# Side-chain choices in a minibinder against a Planctomycetota phosphoesterase

The starting design was a 73-residue helical minibinder that laid its first helix across a loop-rich surface of a phosphoesterase from Planctomycetota. All structures and outcomes here were computed, so they are plausible predictions that no experiment has checked.

Target sequence, possibly one domain of the protein: MKIGIIADTHDNIIAIQKAVYFFNTQDLQYVIHAGDYVAPFSLKEFMKVKTKFVGVFGNNDGERKGLLSVCKNIHEPPYDILLGGKHIVVTHMLDCLSKRSKMNTDIIISAHTHIPEIKKENPVYINPGECCGWLHGRSTVAVLDLEVSRAEIIDLSNVSPDIM

Starting binder: SIADEFKVYLKRAQLFSKNYKRFGNDKDWLINDLKRFRAEAKYNKKREKRRGNPAYLYIKKVIKIAKELIKQL

The predicted pose of the binder on its target:
């Protein structure tokens, strides 16, 4: 079972279109968005992904009603989900997560820093980085294989959206 | 940092001012979004200036650029 992980899209439609193209070429069972969508119209572009979706709100997501009108499956962080027998906690800001939320957790997904990071600890920590690519110049997402507990950061500049 | 947040916002505003029709947005939505962005920037500029944080100078530049983007629409 493979999961796509994305965050900090910040209405960058071009980067979002690359991410959707990439995720739709992968055999994914779920896509998780760890927050900072910003506006409903860009979420509509992201919802062209063909996979089941779950998300949490980020600190820049003030248009909550508009976002929920596009997709009902966006939650206040932290959000717990069981996928492929793994306990996953999704949050936007990692430092807002309590010690109790880490107990019996296999994987923590976070965002906010715009810096991609995989820490192979117990639990495993995954930050997909910034999809928008505007703060640090790298547009990234992550893919997680739950069967082997292996995560990868994917640089979207290596994705060829012109294959039509 | 607060300057980093405004860097991201400015890049977003620049993308939209060039591309809003391509993205299915109307001009009125974009103008309103830019006005909200400027109001937030003005509030944060005043706050950071009171705190003595030199980031307020960058926010001042961002406010000017956002005003020019609105005028070009």
């Amino acid at each position: 079972m493979k999961i796509g992980i994305i965050a900090d899209t910040h209405d960058n439609i071009i980067a979002i279109q690359k991410a959707v193209y990439f995720f739709n070429t992968q055999d994914l069972q779920y896509v998780i968005h760890a927050g900072d969508y910003v506006a409903p119209f860009s979420l509509k572009e992201f919802m062209k992904v063909k996979t089941k979706f779950v998300g949490v709100f980020g600190n820049n997501d003030g248009e909550r009603k508009g976002l929920l009108s596009v997709c009902k499956n966006i939650h206040e962080p932290p959000y717990d989900i069981l996928l492929g027998g793994k306990h996953i906690v999704v949050t936007h800001m990692l430092d807002c997560l309590s010690k109790r939320s880490k107990m019996n957790t296999d994987i923590i997904i976070s965002a906010h820093t715009h810096i991609p990071e995989i820490k192979k600890e117990n639990p495993v920590y995954i930050n997909p980085g910034e999809c928008c690519g505007w703060l640090h110049g790298r547009s990234t997402v992550a893919v997680l294989d739950l069967e082997v507990s292996r995560a990868e950061i994917i640089d979207l500049s290596n994705v060829s959206p012109d294959i039509m | 940092s607060i300057a980093d947040e405004f860097k991201v916002y400015l890049k977003r505003a620049q993308l939209f001012s060039k591309n809003y029709k391509r993205f299915g947005n109307d001009k009125d939505w974009l103008i309103n979004d830019l006005k909200r962005f400027r109001a937030e920037a003005k509030y944060n500029k005043k706050r950071e200036k009171r705190r003595g944080n030199p980031a307020y100078l960058y926010i001042k530049k961002v406010i000017k650029i956002a005003k020019e983007l609105i005028k070009q629409l």

Along the binder's first helix, Asp4, Lys7 and Val8 gathered around target Leu135, while Lys11, Arg12 and Leu15 lay against target Trp134. Binder Arg12 also formed a salt bridge with target Asp11. Further along, binder Phe16 met target Asp11 and Phe41, and binder Phe23 rested on target Ile13. From the second helix, Trp29 reached target Ala39 and Phe41, and Arg36 paired with target Glu63.

Each candidate carried one mutation and was compared with the baseline, meaning the best design up to that point.

## Along the first helix

The first candidate, Y9N, replaced a binder tyrosine that only grazed target Asn60. Predicted binding was essentially unchanged, and Tyr9 stayed. The asparagine found no lasting partner on the target, which suggested that the ring's marginal contact had been worth little.

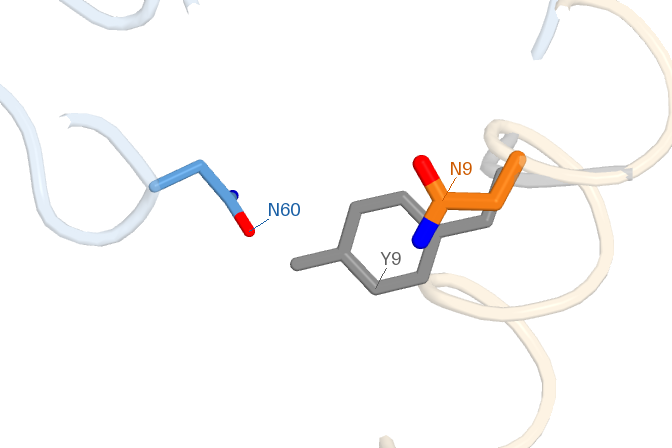
Y9N beside target Asn60, with the old side chain in gray, the new one in orange and the target in blue. Dashes in these pictures mark polar contacts in a single prediction; the text counts only contacts that most of the models share.

L15F changed a binder leucine that sat against target Asn12, Ile14 and Trp134. This candidate was a far better predicted binder and became the baseline. Phe15 lay against target Ile14 and Trp134, and elsewhere binder Lys7 gained packing with target Leu135, as did binder Val8 with target His114. A flat aromatic ring probably filled the space between the isoleucine and the indole more fully than leucine had, and may have seated the whole helix more closely.

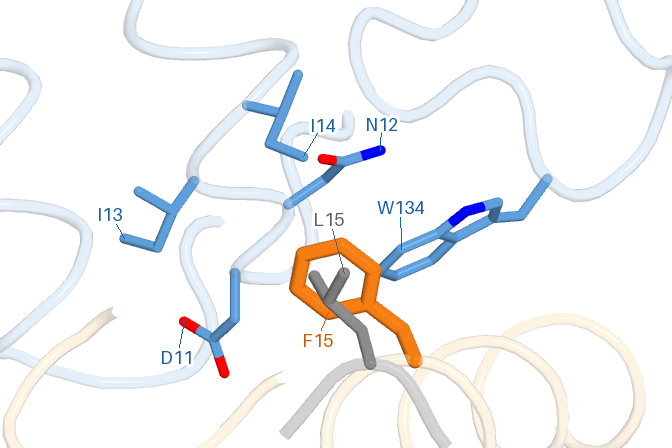
L15F among target Asp11, Asn12, Ile13, Ile14 and Trp134.

F23Y added a hydroxyl to the binder ring resting on target Ile13. It scored below the baseline and was dropped. Tyr23 still touched that isoleucine, but binder Val8 lost its contact with target His114. A hydroxyl is costly to pull out of water without a hydrogen-bond partner, so it may have suited this hydrophobic spot poorly and nudged the helix.

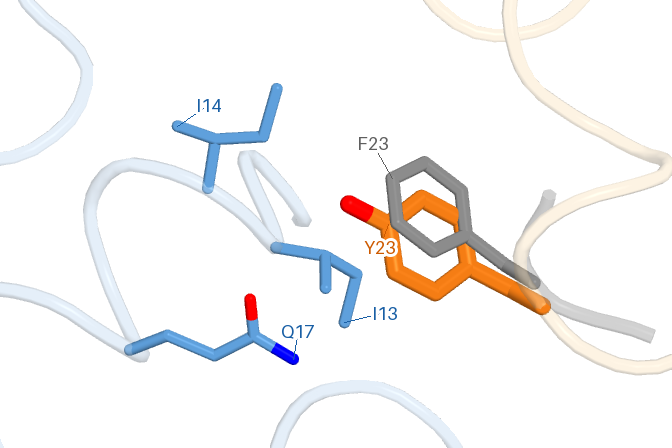
F23Y near target Ile13, Ile14 and Gln17.

Next came F16L, at a binder phenylalanine that touched target Asp11 and Phe41. Predicted binding was stronger, so Leu16 joined Phe15 in the baseline. The leucine kept the contact with target Phe41 and gave up the one with Asp11. Perhaps the smaller side chain preserved the useful hydrophobic packing while leaving more room for the charged aspartate, which was also the partner of binder Arg12.

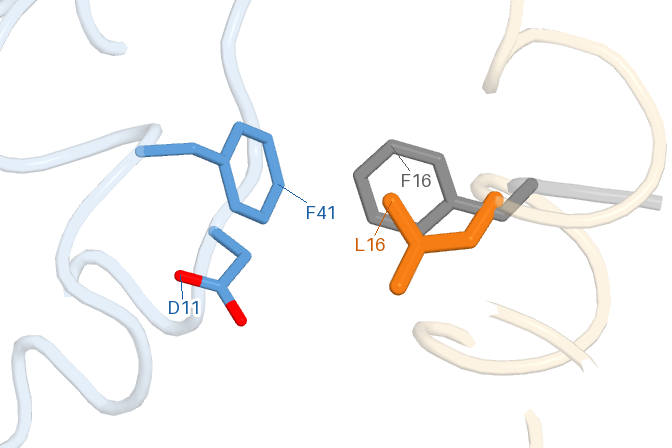
F16L with target Asp11 and Phe41.

E5T shortened and neutralized a binder glutamate that lightly brushed target Asn59 and His112. The predicted effect was neutral, and Glu5 was retained. Threonine made no persistent contact with the target, so neither the charge nor the reach of the glutamate appeared to matter much.

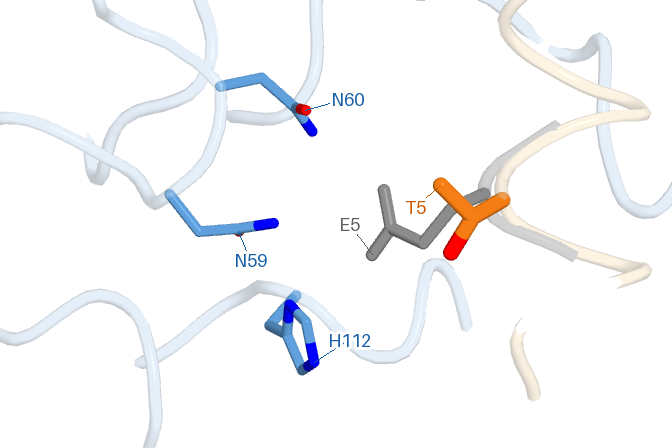
E5T near target Asn59, Asn60 and His112.

## Around target Trp134 and the neighboring loops

F15D put a carboxylate in place of the binder ring, which in the current baseline touched target Asn12, Ile14 and Trp134. The candidate underperformed in silico by a wide margin, and Phe15 remained. Asp15 reached only the tryptophan. The likely penalty was twofold: the short side chain left target Ile14 uncovered, and it brought a negative charge into largely nonpolar surroundings close to target Asp11.

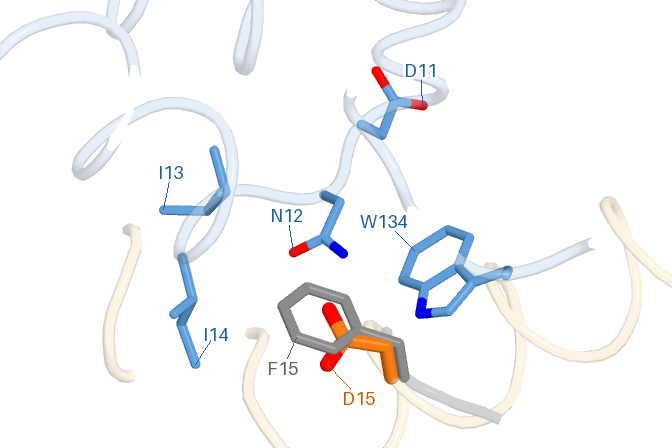
F15D with target Asp11, Asn12, Ile13, Ile14 and Trp134.

Binder Val8 was tucked against target His10, His114 and Leu135, and V8W gave it a much larger side chain. The result was a poorer predicted binder, which was set aside. Trp8 kept target His10 and Leu135 and extended to Val38 and Asn60, but no longer met His114. The indole was probably too bulky for the niche that valine occupied, and touching more of the target did not make up for the poorer fit.

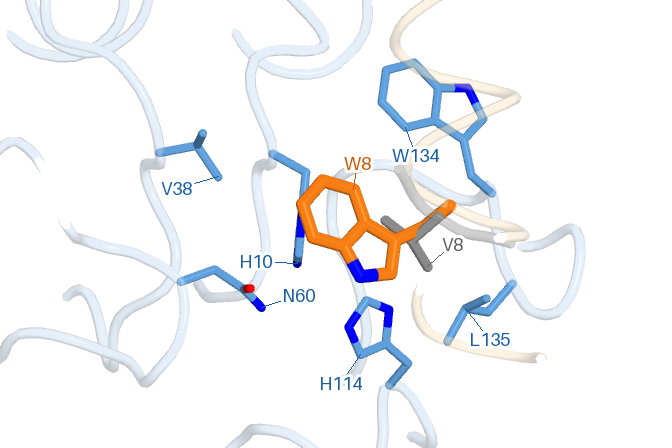
V8W among target His10, Val38, Asn60, His114, Trp134 and Leu135.

Y9S returned to binder Tyr9, which had no stable target contact in this baseline. Predicted binding was weaker, so the tyrosine stayed. Ser9 made no stable contact either, yet the interface shifted. Binder Lys7 lost its packing and backbone hydrogen bond with target Leu135, and binder Asn25 left target Phe41. Meanwhile, binder Phe15 gained target Ile13, and binder Trp29 gained target Pro40 and Lys44.

That rearrangement may account for the drop, but the contacts at position 9 did not explain it. Losing the ring could not be the whole reason, since asparagine had been tolerated there, albeit in an earlier baseline.

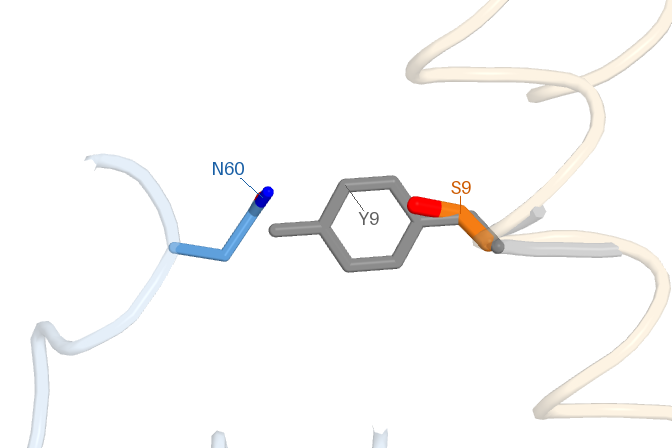
Y9S beside target Asn60.

F15W enlarged the binder ring that lay against target Asn12, Ile14 and Trp134. The predicted effect was negative, and the mutation was not kept. Trp15 held on to target Trp134 but traded Asn12 and Ile14 for Ile13. Binder Trp29 picked up target Ala39, while binder Lys7 lost its hydrogen bond to the backbone of target Leu135. Being aromatic was apparently not enough, as the larger ring seemed unable to sit where phenylalanine had.

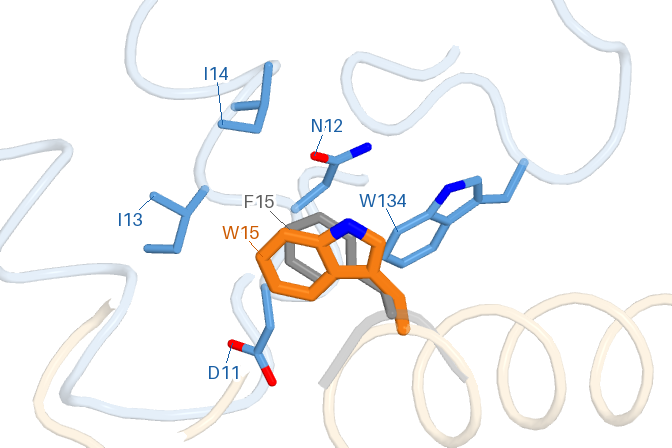
F15W near target Asp11, Asn12, Ile13, Ile14 and Trp134.

R12M removed the charge from a binder arginine that lay along target Trp134 and both packed against and formed a salt bridge with target Asp11. This candidate scored below the baseline, leaving Arg12 in place. Methionine touched target His10, Asp11, Val38 and Trp134. In addition, binder Phe15 and Leu16 reached target Ile13 and Asp11, respectively, and binder Trp29 formed a hydrogen bond with target Glu63. The lost salt bridge most likely outweighed these gains, because methionine covered the aspartate without offering it a countercharge.

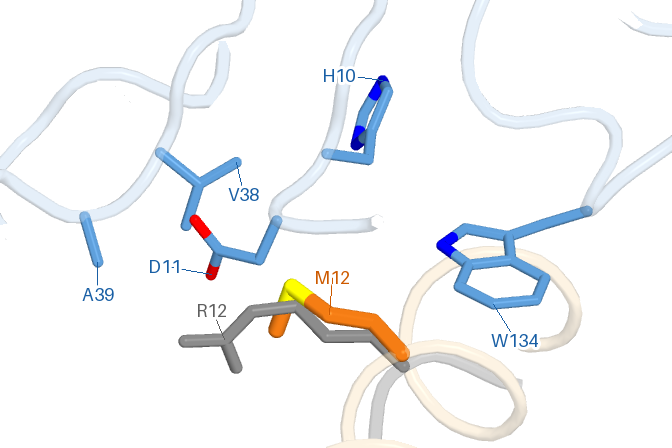
R12M among target His10, Asp11, Val38, Ala39 and Trp134.

## The patches at target Phe41 and Leu135

N25I changed an asparagine in the loop after the binder's first helix, where it leaned on target Phe41. The candidate outperformed the baseline in silico, and Ile25 was carried forward with Phe15 and Leu16. Isoleucine met the same target ring, and new packing appeared between binder Tyr9 and target Val38, binder Phe23 and target Ile14, and binder Trp29 and target Ala39. A branched hydrocarbon was plausibly a better match for a phenyl ring than a polar amide, and may have helped the rest of the binding face settle.

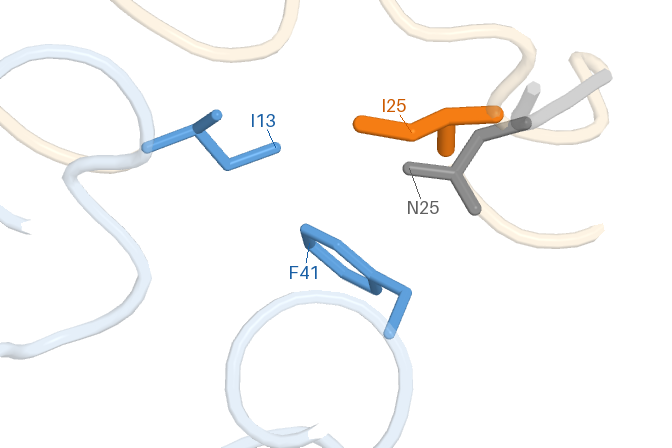
N25I with target Ile13 and Phe41.

K7M altered a binder lysine that packed against target Leu135 and donated a hydrogen bond to its backbone. The candidate scored level with the baseline, so Lys7 was kept. Methionine preserved the packing without the hydrogen bond. This suggested that the bond was dispensable or easily compensated, and that its loss in Y9S and F15W was unlikely to explain those outcomes alone.

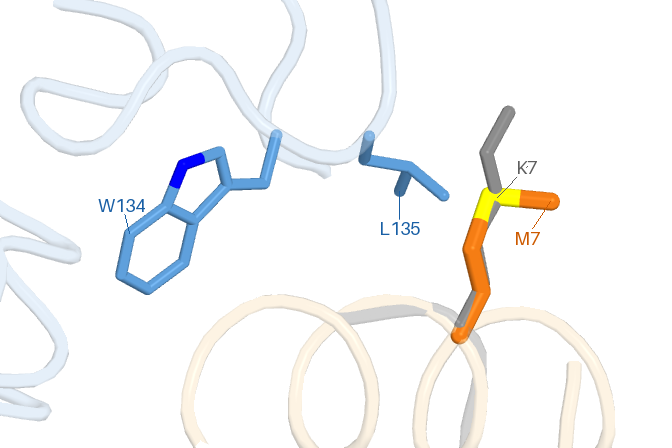
K7M beside target Trp134 and Leu135.

I25G stripped away the binder loop's side chain against target Phe41. Predicted binding weakened, and Ile25 stayed. Glycine had no lasting contact with the target. Binder Tyr9 also lost target Val38 and Asn60, and binder Phe23 lost target Ile14. Together with N25I, this pointed to a hydrophobic anchor at position 25 that supported packing some distance away, though glycine's flexibility may also have loosened the loop.

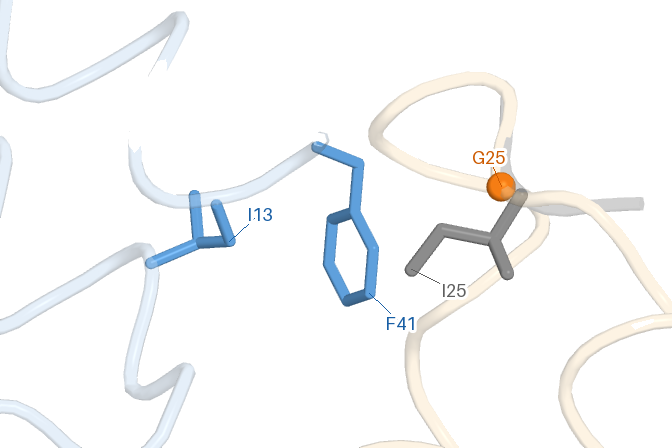
I25G near target Ile13 and Phe41.

## The second helix and the face of the first

R51K exchanged one positive residue for another at a position in the binder's second helix that had no sustained contact with the target. It made no appreciable difference to predicted binding and was not adopted. Lys51 likewise stayed clear of the target, as expected for a conservative swap away from the interface. A hydrogen bond appeared between binder Tyr9 and target Asn60, with no evident benefit.

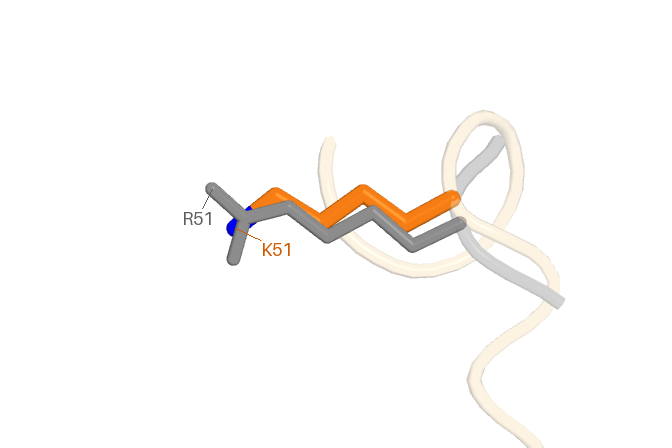
R51K, with no target residue near enough to be drawn.

F15R placed a long, positively charged side chain where the binder's phenylalanine by now touched target Asn12, Ile13, Ile14 and Trp134. This was a poorer predicted binder, so Phe15 was retained. Arg15 lay against target Trp134 and formed a hydrogen bond with Asn12, but touched neither isoleucine. Binder Tyr9 gained a hydrogen bond to target Asn60 while losing target Val38, and binder Phe23 lost target Ile14.

The new polar bonds apparently could not replace the hydrophobic packing. Aspartate, tryptophan and arginine all kept target Trp134 and lost Ile14, whereas leucine reached both but presumably filled the gap less well.

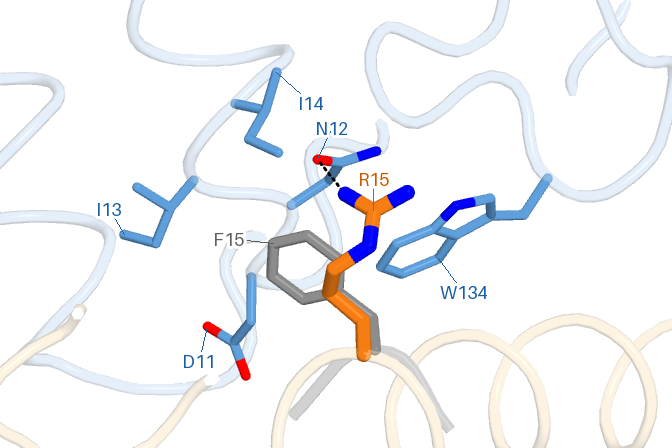
F15R among target Asp11, Asn12, Ile13, Ile14 and Trp134.

D4N turned the binder aspartate next to target Leu135 into its neutral amide. Predicted binding held steady, and Asp4 remained. Asn4 touched the same leucine, and the hydrogen bond between binder Tyr9 and target Asn60 appeared again. The two side chains are similar in shape, so this contact probably did not depend on charge.

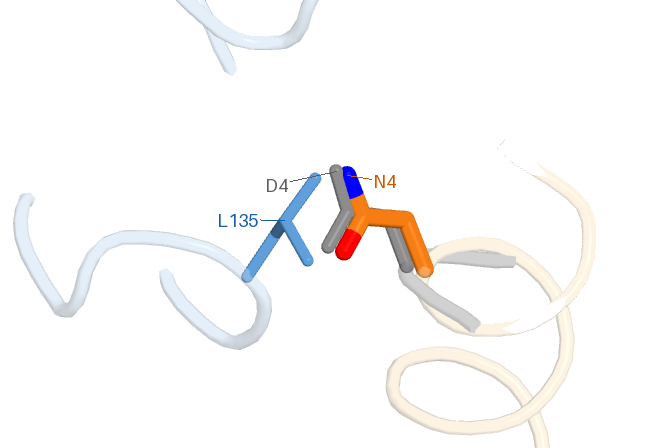
D4N beside target Leu135.

## The interface as a whole

The best design was L15F/F16L/N25I. It was a far better predicted binder than the start, and its interface was modelled with confidence.

Final binder: SIADEFKVYLKRAQFLSKNYKRFGIDKDWLINDLKRFRAEAKYNKKREKRRGNPAYLYIKKVIKIAKELIKQL

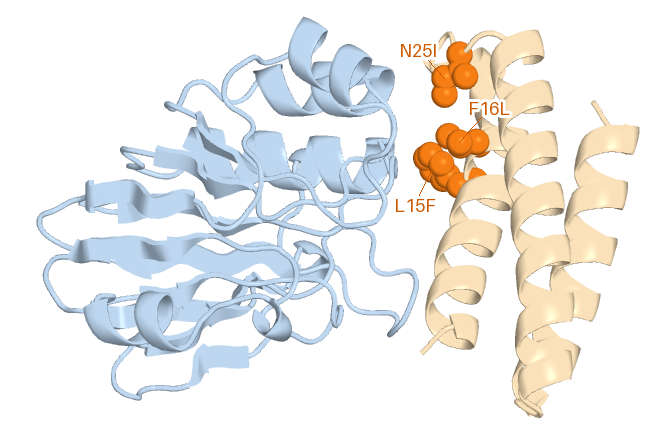
The final complex, with the target in pale blue, the binder in pale orange and the L15F/F16L/N25I side chains as orange spheres.

The predictions favored a binder that combined well-fitted hydrophobic side chains with a salt bridge. Binder position 15 had the largest effects and preferred phenylalanine, spanning target Ile14 and Trp134. Binder position 12 favored arginine, which both lay on that tryptophan and paired with target Asp11. Around target Phe41, the preferred binder residues were leucine at 16 and isoleucine at 25. A compact valine suited binder position 8, and a plain phenyl ring at 23 suited target Ile13 and Ile14. Binder Lys11 and Trp29 also lined the interface, but were never varied.

Binder positions 4, 5, 7 and 51 tolerated the mutations tried, while position 9 accepted asparagine but not serine. The predictions argued against charge or extra bulk at 15, tryptophan at 8, a hydroxyl on the ring at 23, glycine at 25 and giving up the salt bridge at 12, even in exchange for broader packing.